# Antibody substitutions against a Rhodobacterales SnoaL-like domain protein

Target sequence: MSFYEKYQRAWDEQDIGALLELYHPDYKRIFHATGKEQGFDELEDIMTRWLMGTQRNQRRCLYENSEIVVEHFIAEFQDNTTEAVLTVHLLKDGLLWRTETGATPLFTKA

Starting antibody Fv, numbered sequentially along each chain: VH: QVQLQQSGAELVRPGTSVKISCKASGYTFKIVMMGWVKQRPGHGLEWIGDIRPRRGRTNYNEKFKGKATLTADTSSSTAYMQLSSLTSEDSAVYFCATSVGKKSYWGQGTTLTVSS VL: DIQMTQSSSSFSVSLGDRTTITCKASEDDDFVLAWFQQKPGNAPRLLISGAFKLQTGVPSRFSGSGSGKDYTLSITSLQTEDVATYYCQQYDNGIYTFGGGTKLEIK

The predicted pose of the binder on its target:
Amino acid sequence: MSFYEKYQRAWDEQDIGALLELYHPDYKRIFHATGKEQGFDELEDIMTRWLMGTQRNQRRCLYENSEIVVEHFIAEFQDNTTEAVLTVHLLKDGLLWRTETGATPLFTKA
Amino acid sequence: QVQLQQSGAELVRPGTSVKISCKASGYTFKIVMMGWVKQRPGHGLEWIGDIRPRRGRTNYNEKFKGKATLTADTSSSTAYMQLSSLTSEDSAVYFCATSVGKKSYWGQGTTLTVSS
Amino acid sequence: DIQMTQSSSSFSVSLGDRTTITCKASEDDDFVLAWFQQKPGNAPRLLISGAFKLQTGVPSRFSGSGSGKDYTLSITSLQTEDVATYYCQQYDNGIYTFGGGTKLEIK
Repeated sequence: MSFYEKYQRAWDEQDIGALLELYHPDYKRIFHATGKEQGFDELEDIMTRWLMGTQRNQRRCLYENSEIVVEHFIAEFQDNTTEAVLTVHLLKDGLLWRTETGATPLFTKA
Repeated sequence: QVQLQQSGAELVRPGTSVKISCKASGYTFKIVMMGWVKQRPGHGLEWIGDIRPRRGRTNYNEKFKGKATLTADTSSSTAYMQLSSLTSEDSAVYFCATSVGKKSYWGQGTTLTVSS
Repeated sequence: DIQMTQSSSSFSVSLGDRTTITCKASEDDDFVLAWFQQKPGNAPRLLISGAFKLQTGVPSRFSGSGSGKDYTLSITSLQTEDVATYYCQQYDNGIYTFGGGTKLEIK
């Protein structure tokens, strides 16, 4: 099972613990639209918000190898807005180490 | 099958402490959050706090800081809540709860009666 | 502290009717909203997360909506098994807060 497949299975099963085990302790995420940075200590809250409040549709793995995973999906949020999300993950020691995320608001029907 | 089995009812005196257990089965205990909720008879629900068993990370409702202490034993798949300095206001039903696969699972509840 | 207000503590409803239950947050923070059902003598049951996401095994007559501070739970074609107390819940930054509950009773 590839890293992307384990990662998506954990999301599909809403298994936040399995998700947390995929992350390196030195993990950092950057949101391009805001420049906001989030580290390992924020992961449980971030994941809980996404699992409870967001639907991830049309998921695609655009590229993966032992060092990088690039994914895309359409996110539906609880206020009925949607975004196209492009995410680049860098791996270290087989774990998610760095994530950079860009999101484009969608103004048409989902 | 996911199951949460709580320890039995407790009748205790004011000023003492009690430790309520919640034994889990049917899922990976050490990596899934376990929450604790208080409900007095005829009253609503109050979130006490939760624990992530693997690293013992806890979050508490400010109201229950100093009152409740949450711990977990991953080898026995059991979460614990200790309530200290008991008063009659602590008399309630206490639930443990978790969420797995878009479904919540709750223990049967533990009735605590604090009697002078 | 954040408060979740359910303005009605109880409703009397008729079978087959459409019923709505409201919940208002004290602050318009970036939080996630859930709805729970509790029948007497039972533990609560999660119905809806993220204001709209129906949970496994919950009948499709239940739905949720809302944004900002104002959220609703709707039950269409009310059934006898839907007589219960309903709680909203806010999740924000590791903290969960329940509303006071709304009890549905049969007319």

All structures and outcomes here are computed predictions that have not been tested experimentally.

## Light Asp30→Glu

With light Asp30→Glu, predicted affinity roughly matches that of the parent, the best design so far. In CDR-L1, Asp30 meets target Arg49 through a salt bridge and a backbone hydrogen bond. The longer Glu keeps only the hydrogen bond, suggesting that the bridge contributes little. The parent stays.

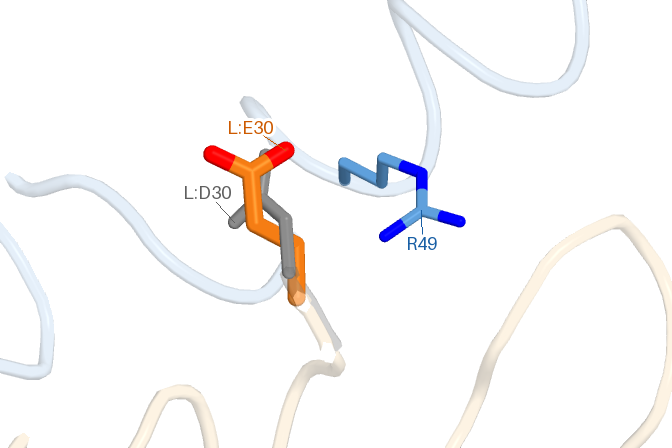
Light Asp30→Glu beside target Arg49, with the old side chain gray, the new one orange and target residues blue. In every panel, a dashed line is a polar contact in that particular model; a bond that most other predictions lack is treated as absent in the text.

## Heavy Arg57→Tyr / light Tyr91→Gln

The binder bearing heavy Arg57→Tyr / light Tyr91→Gln is predicted to stick far worse than the parent. Arg57, in CDR-H2, pairs with target Glu44 and hydrogen-bonds to the target's Asp41 backbone. Tyr91, in CDR-L3, hydrogen-bonds to target Asp45 and lies against Thr48, Arg49 and Met52 of the same helix. The variant cannot be placed reliably, and losing either the charge or the ring could be responsible. Both substitutions are dropped.

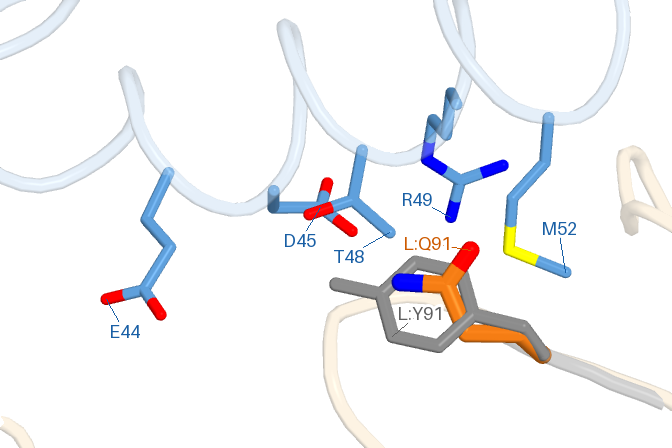
Light Tyr91→Gln, overlaid on the parent's pose, near target Asp45, Thr48, Arg49 and Met52.

## Light Ala51→Tyr

Under light Ala51→Tyr, the modelled interaction is strongly disfavoured. The small CDR-L2 alanine rests against Gln78 in a target loop. With tyrosine, no dependable binding arrangement emerges, perhaps because the ring crowds that loop. Alanine stays.

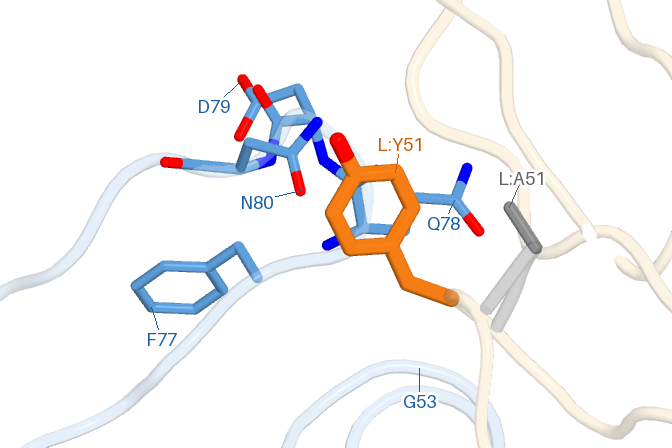
Light Ala51→Tyr, overlaid on the parent's pose, near target Phe77, Gln78 and Asp79.

## Heavy Arg52→Asn / light Tyr91→Phe

Heavy Arg52→Asn / light Tyr91→Phe sharply decreases predicted affinity. Arg52, in CDR-H2, forms a salt bridge with target Glu44, and Asn is shorter and neutral. Phe retains the ring of Tyr91 but lacks the hydroxyl that bonds to target Asp45. The variant's pose is uncertain and the two effects cannot be separated. Neither substitution is kept.

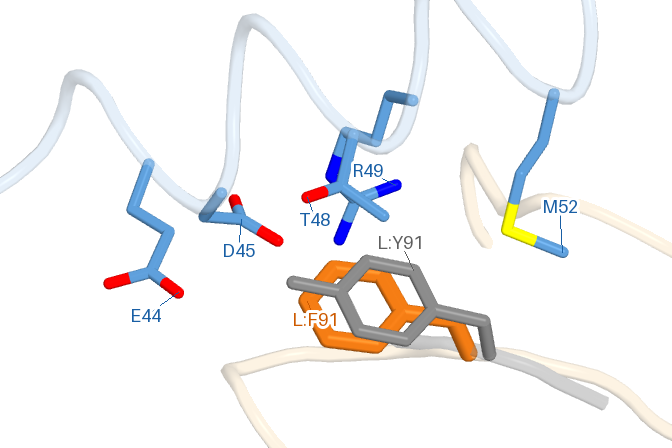
Light Tyr91→Phe, overlaid on the parent's pose, near target Asp45, Thr48, Arg49 and Met52.

## Heavy Ile31→Met

The binder bearing heavy Ile31→Met is expected to stick about as well as the parent. In CDR-H1, Ile31 touches target Gly17 and Glu21, with a backbone hydrogen bond to Gly17. The flexible Met also reaches target Leu20 but loses that bond. Elsewhere, heavy Arg52 gains a salt bridge to target Asp45, while light Tyr91 leaves target Met52. The gains and losses appear to balance, and Ile31 remains.

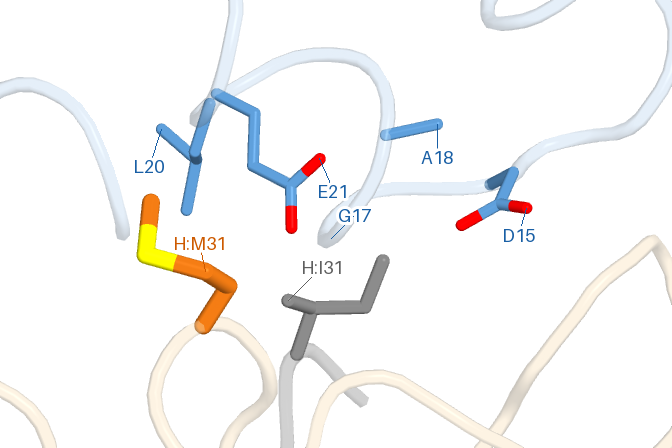
Heavy Ile31→Met beside target Gly17, Leu20 and Glu21.

## Light Ser49→Pro

Under light Ser49→Pro, the predicted interaction is heavily disfavoured. This framework serine sits against target Met52 and hydrogen-bonds to its backbone. Proline has no hydroxyl and constrains the chain just before CDR-L2, either of which may explain why no convincing complex forms. Serine stays.

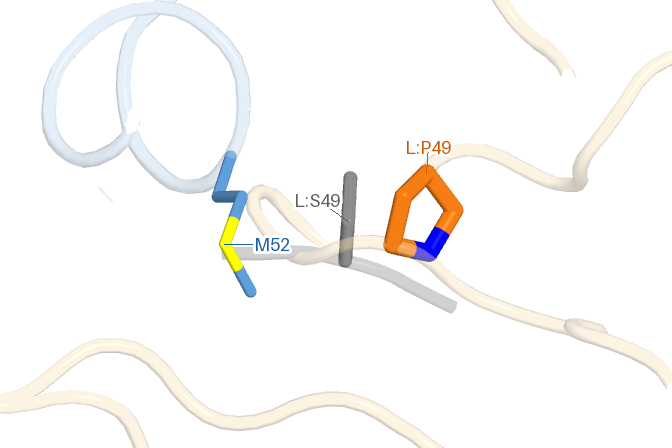
Light Ser49→Pro beside target Met52.

## Heavy Arg55→Tyr / light Tyr91→Thr

With heavy Arg55→Tyr / light Tyr91→Thr, computed affinity falls far below the parent's. Arg55, in CDR-H2, only grazes target Phe40, whereas Tyr91 covers a stretch of helix that the short Thr probably cannot span. That makes Tyr91 the likelier cause, but the variant has no reliable pose and neither substitution is tested alone. Both are discarded.

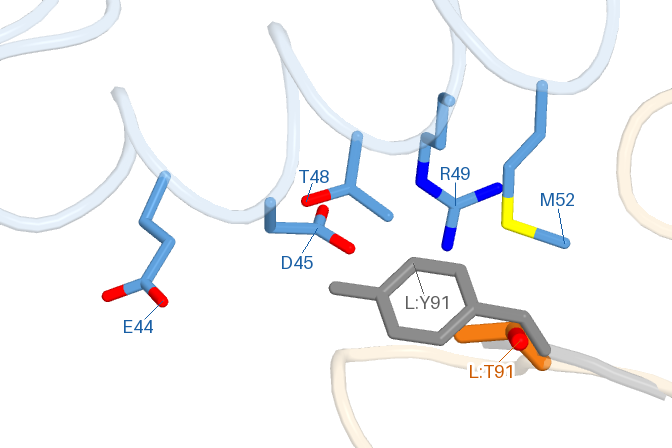
Light Tyr91→Thr, overlaid on the parent's pose, near target Asp45, Thr48, Arg49 and Met52.

## Light Gly50→Lys / light Tyr91→Lys

The binder bearing light Gly50→Lys / light Tyr91→Lys is predicted to stick much worse. Gly50, in CDR-L2, makes a backbone-to-backbone hydrogen bond with target Met52, a close approach that may leave little room for a side chain. Lys91 exchanges a ring for a positive charge near target Arg49. Either could account for the lack of a well-defined complex, and the parent stands.

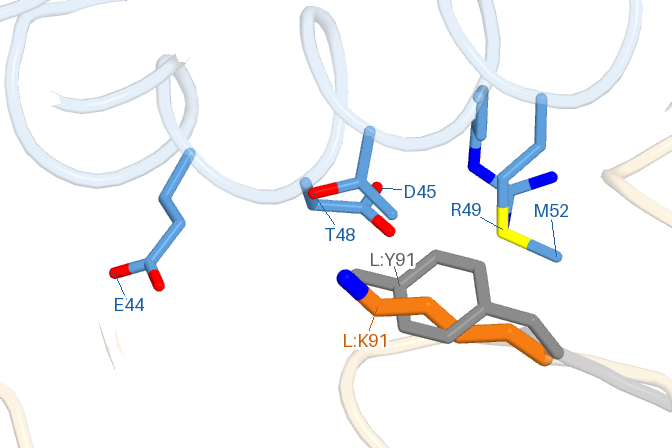
Light Tyr91→Lys, overlaid on the parent's pose, near target Asp45, Thr48, Arg49 and Met52.

## Heavy Ile31→Lys / heavy Arg52→Met

Under heavy Ile31→Lys / heavy Arg52→Met, the modelled interaction is favoured. Lys31 keeps the backbone bond to target Gly17 and adds a salt bridge to Glu21. Heavy Met52 gives up the bridge to target Glu44 and settles against hydrophobic Ile16. Each side chain plausibly suits its new partner, though the credit cannot be divided. This variant becomes the parent.

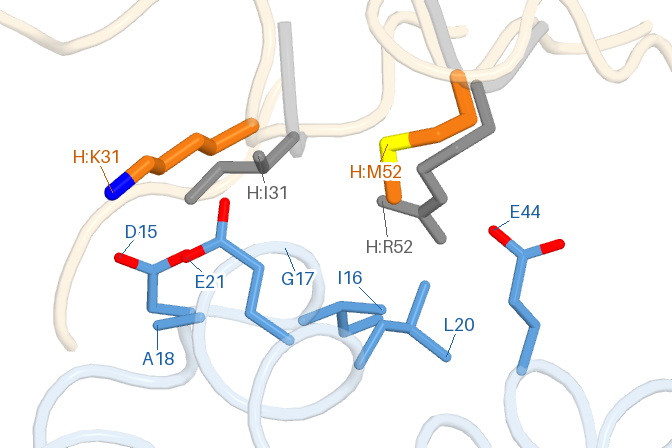
Heavy Ile31→Lys / heavy Arg52→Met near target Ile16, Gly17, Glu21 and Glu44.

## Light Lys53→Ile

Light Lys53→Ile increases predicted affinity over the new parent. The CDR-L2 lysine touches target Thr54 and hydrogen-bonds to the backbones of Leu51 and Thr54. Ile forfeits those bonds but lies across target Gly53, Thr54 and Gln55, suggesting that broader nonpolar packing is worth more here. Elsewhere, heavy Met52 reaches target Leu20, while heavy Lys31 loses its bridge to target Glu21 and heavy Arg55 leaves target Phe40. Ile53 is carried forward.

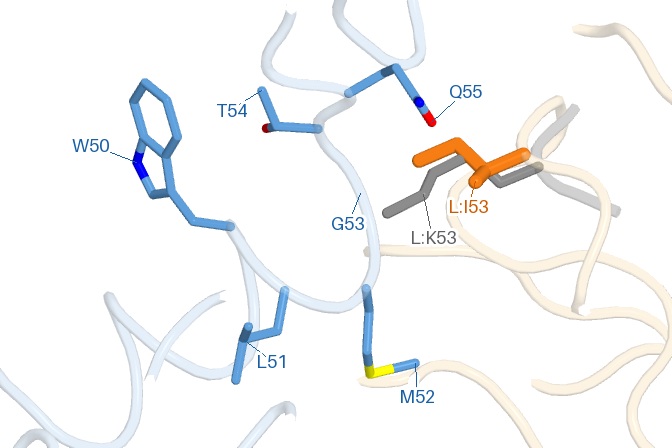
Light Lys53→Ile beside target Leu51, Gly53, Thr54 and Gln55.

## Light Phe31→Tyr

The binder bearing light Phe31→Tyr is expected to stick about as well as the parent. Both residues hydrogen-bond to target Gln78 through their CDR-L1 backbone, and the added hydroxyl finds no target partner, which probably explains the tie. Phe31 remains.

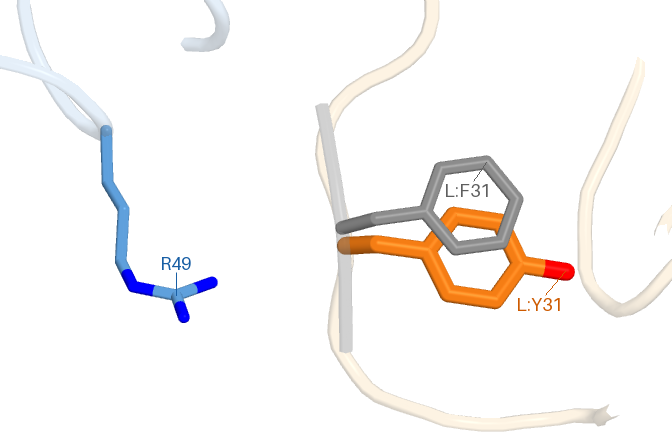
Light Phe31→Tyr near target Arg49.

## Light Ile53→Thr / light Tyr91→His

Under light Ile53→Thr / light Tyr91→His, the computed interaction is strongly disfavoured. Thr offers less nonpolar surface to target Gly53, Thr54 and Gln55. His is shorter than Tyr and may not reach target Asp45. With no trustworthy pose, neither can be singled out, and both are dropped.

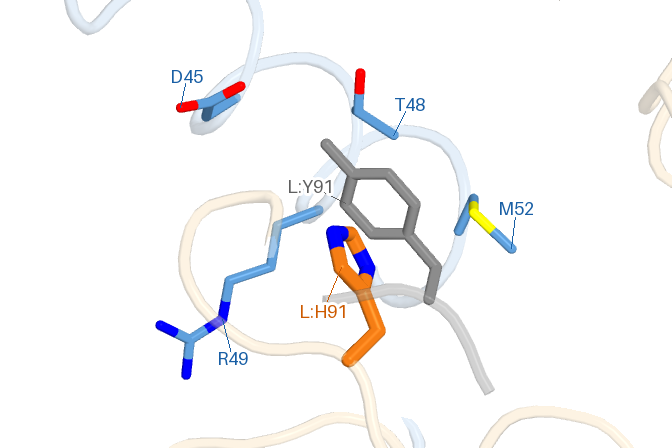
Light Tyr91→His near target Asp45, Thr48, Arg49 and Met52.

## Heavy Phe29→Lys / light Asp92→Lys

With heavy Phe29→Lys / light Asp92→Lys, predicted affinity rises above the parent's. Position 29, in CDR-H1, has no persistent target contact before or after. In CDR-L3, Lys92 loses the salt bridge that Asp made with target Arg49 and gains no replacement. Hydrogen bonds from heavy Ser99 to target Gln14 and from light Asp30 to target Arg49 also disappear. The contacts do not explain the gain, though added positive charge may suit this acidic target. Both substitutions enter the parent.

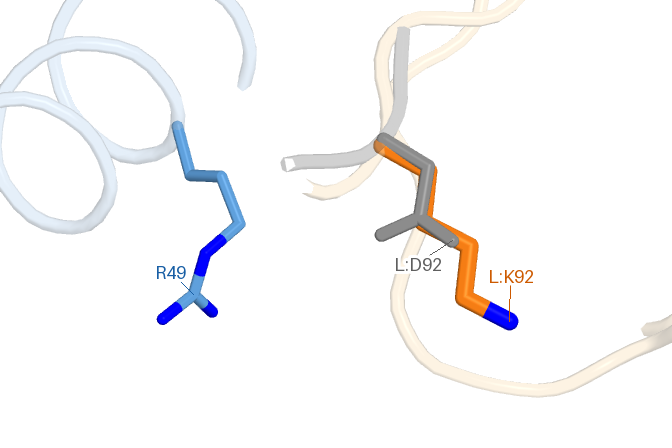
Light Asp92→Lys beside target Arg49.

## Light Gly50→Phe / light Asn93→Leu

The binder bearing light Gly50→Phe / light Asn93→Leu is predicted to stick far worse. Asn93, in CDR-L3, now only brushes target Asp45, while Gly50 bonds to the backbone of target Met52. As with Lys50, no reliable pose is found. Crowding at position 50 fits both results, although each includes a second substitution. The parent is retained.

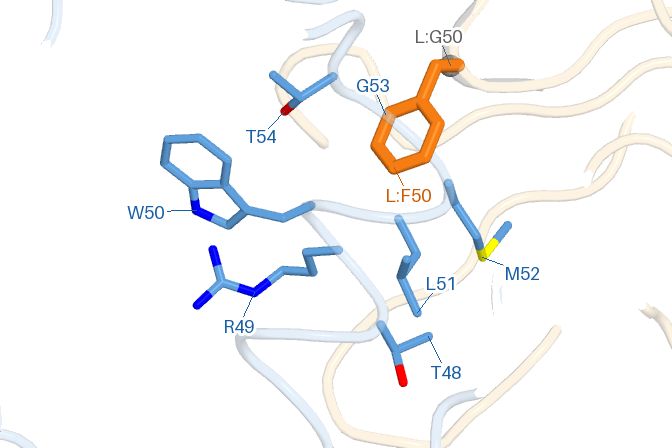
Light Gly50→Phe, overlaid on the parent's pose, near target Leu51, Met52 and Gly53.

## Heavy Met52→Gly / light Tyr91→His

Under heavy Met52→Gly / light Tyr91→His, the predicted interaction is greatly disfavoured. Heavy Met52 rests on target Ile16 and Glu44, whereas Gly only skims Glu44. His91 keeps target Thr48 but loses Arg49, Met52 and the hydrogen bond to Asp45. Nearby contacts shift too: heavy Arg57 gains a bridge to target Asp45, and heavy Arg54 loses one to target Glu21. Thinner packing at both substituted sites probably contributes, and neither substitution is kept.

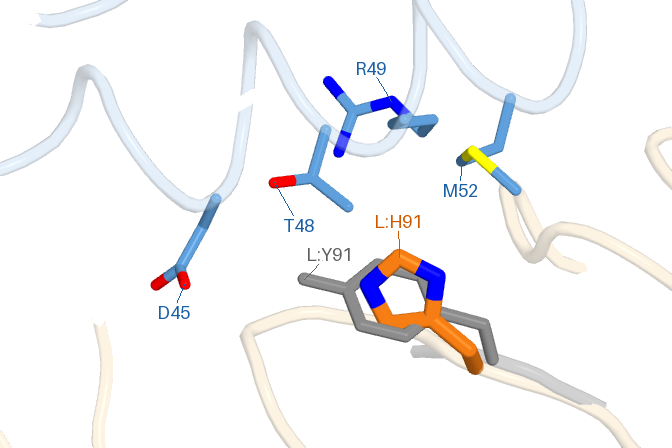
Light Tyr91→His near target Asp45, Thr48, Arg49 and Met52.

## The resulting design

The best design carries heavy Phe29→Lys / Ile31→Lys / Arg52→Met and light Lys53→Ile / Asp92→Lys. It is predicted to bind far better than the starting antibody, with a confidently modelled interface.

Final sequence: VH: QVQLQQSGAELVRPGTSVKISCKASGYTKKKVMMGWVKQRPGHGLEWIGDIMPRRGRTNYNEKFKGKATLTADTSSSTAYMQLSSLTSEDSAVYFCATSVGKKSYWGQGTTLTVSS VL: DIQMTQSSSSFSVSLGDRTTITCKASEDDDFVLAWFQQKPGNAPRLLISGAFILQTGVPSRFSGSGSGKDYTLSITSLQTEDVATYYCQQYKNGIYTFGGGTKLEIK

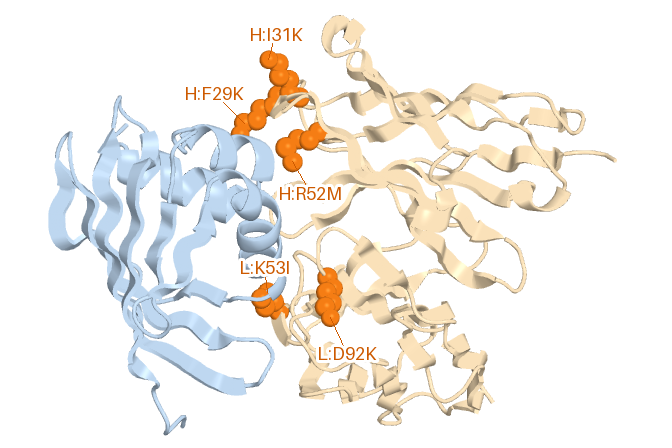
The whole final complex, with the target pale blue, the binder pale orange and side chains that differ from the start as orange spheres.

## What the predictions favour

On the heavy chain, the predictions favour positive charge facing the target's acids. Arg54 pairs with target Asp15 and Glu21, and Arg55 and Arg57 pair with target Glu44. Alongside them, a hydrophobic side chain at heavy 52 suits target Ile16.

On the light chain, they favour a close fit around target Met52 and Gln78. Ser49 and Gly50 hydrogen-bond to the target's Met52 backbone, while Tyr71 and the backbones of Phe31 and Leu33 hold target Gln78. Small Ala51 and aromatic Phe52 lie against the same target loop, and nonpolar Ile53 covers target Gly53 to Gln55. Tyr91 offers the target helix both a ring and a hydroxyl. Every variant replacing it fares far worse, though always with a second substitution.

The predictions argue against proline at light 49, bulk at light 51 and probably 50, and replacing light Tyr91. Salt bridges to target Arg49, by contrast, appear dispensable.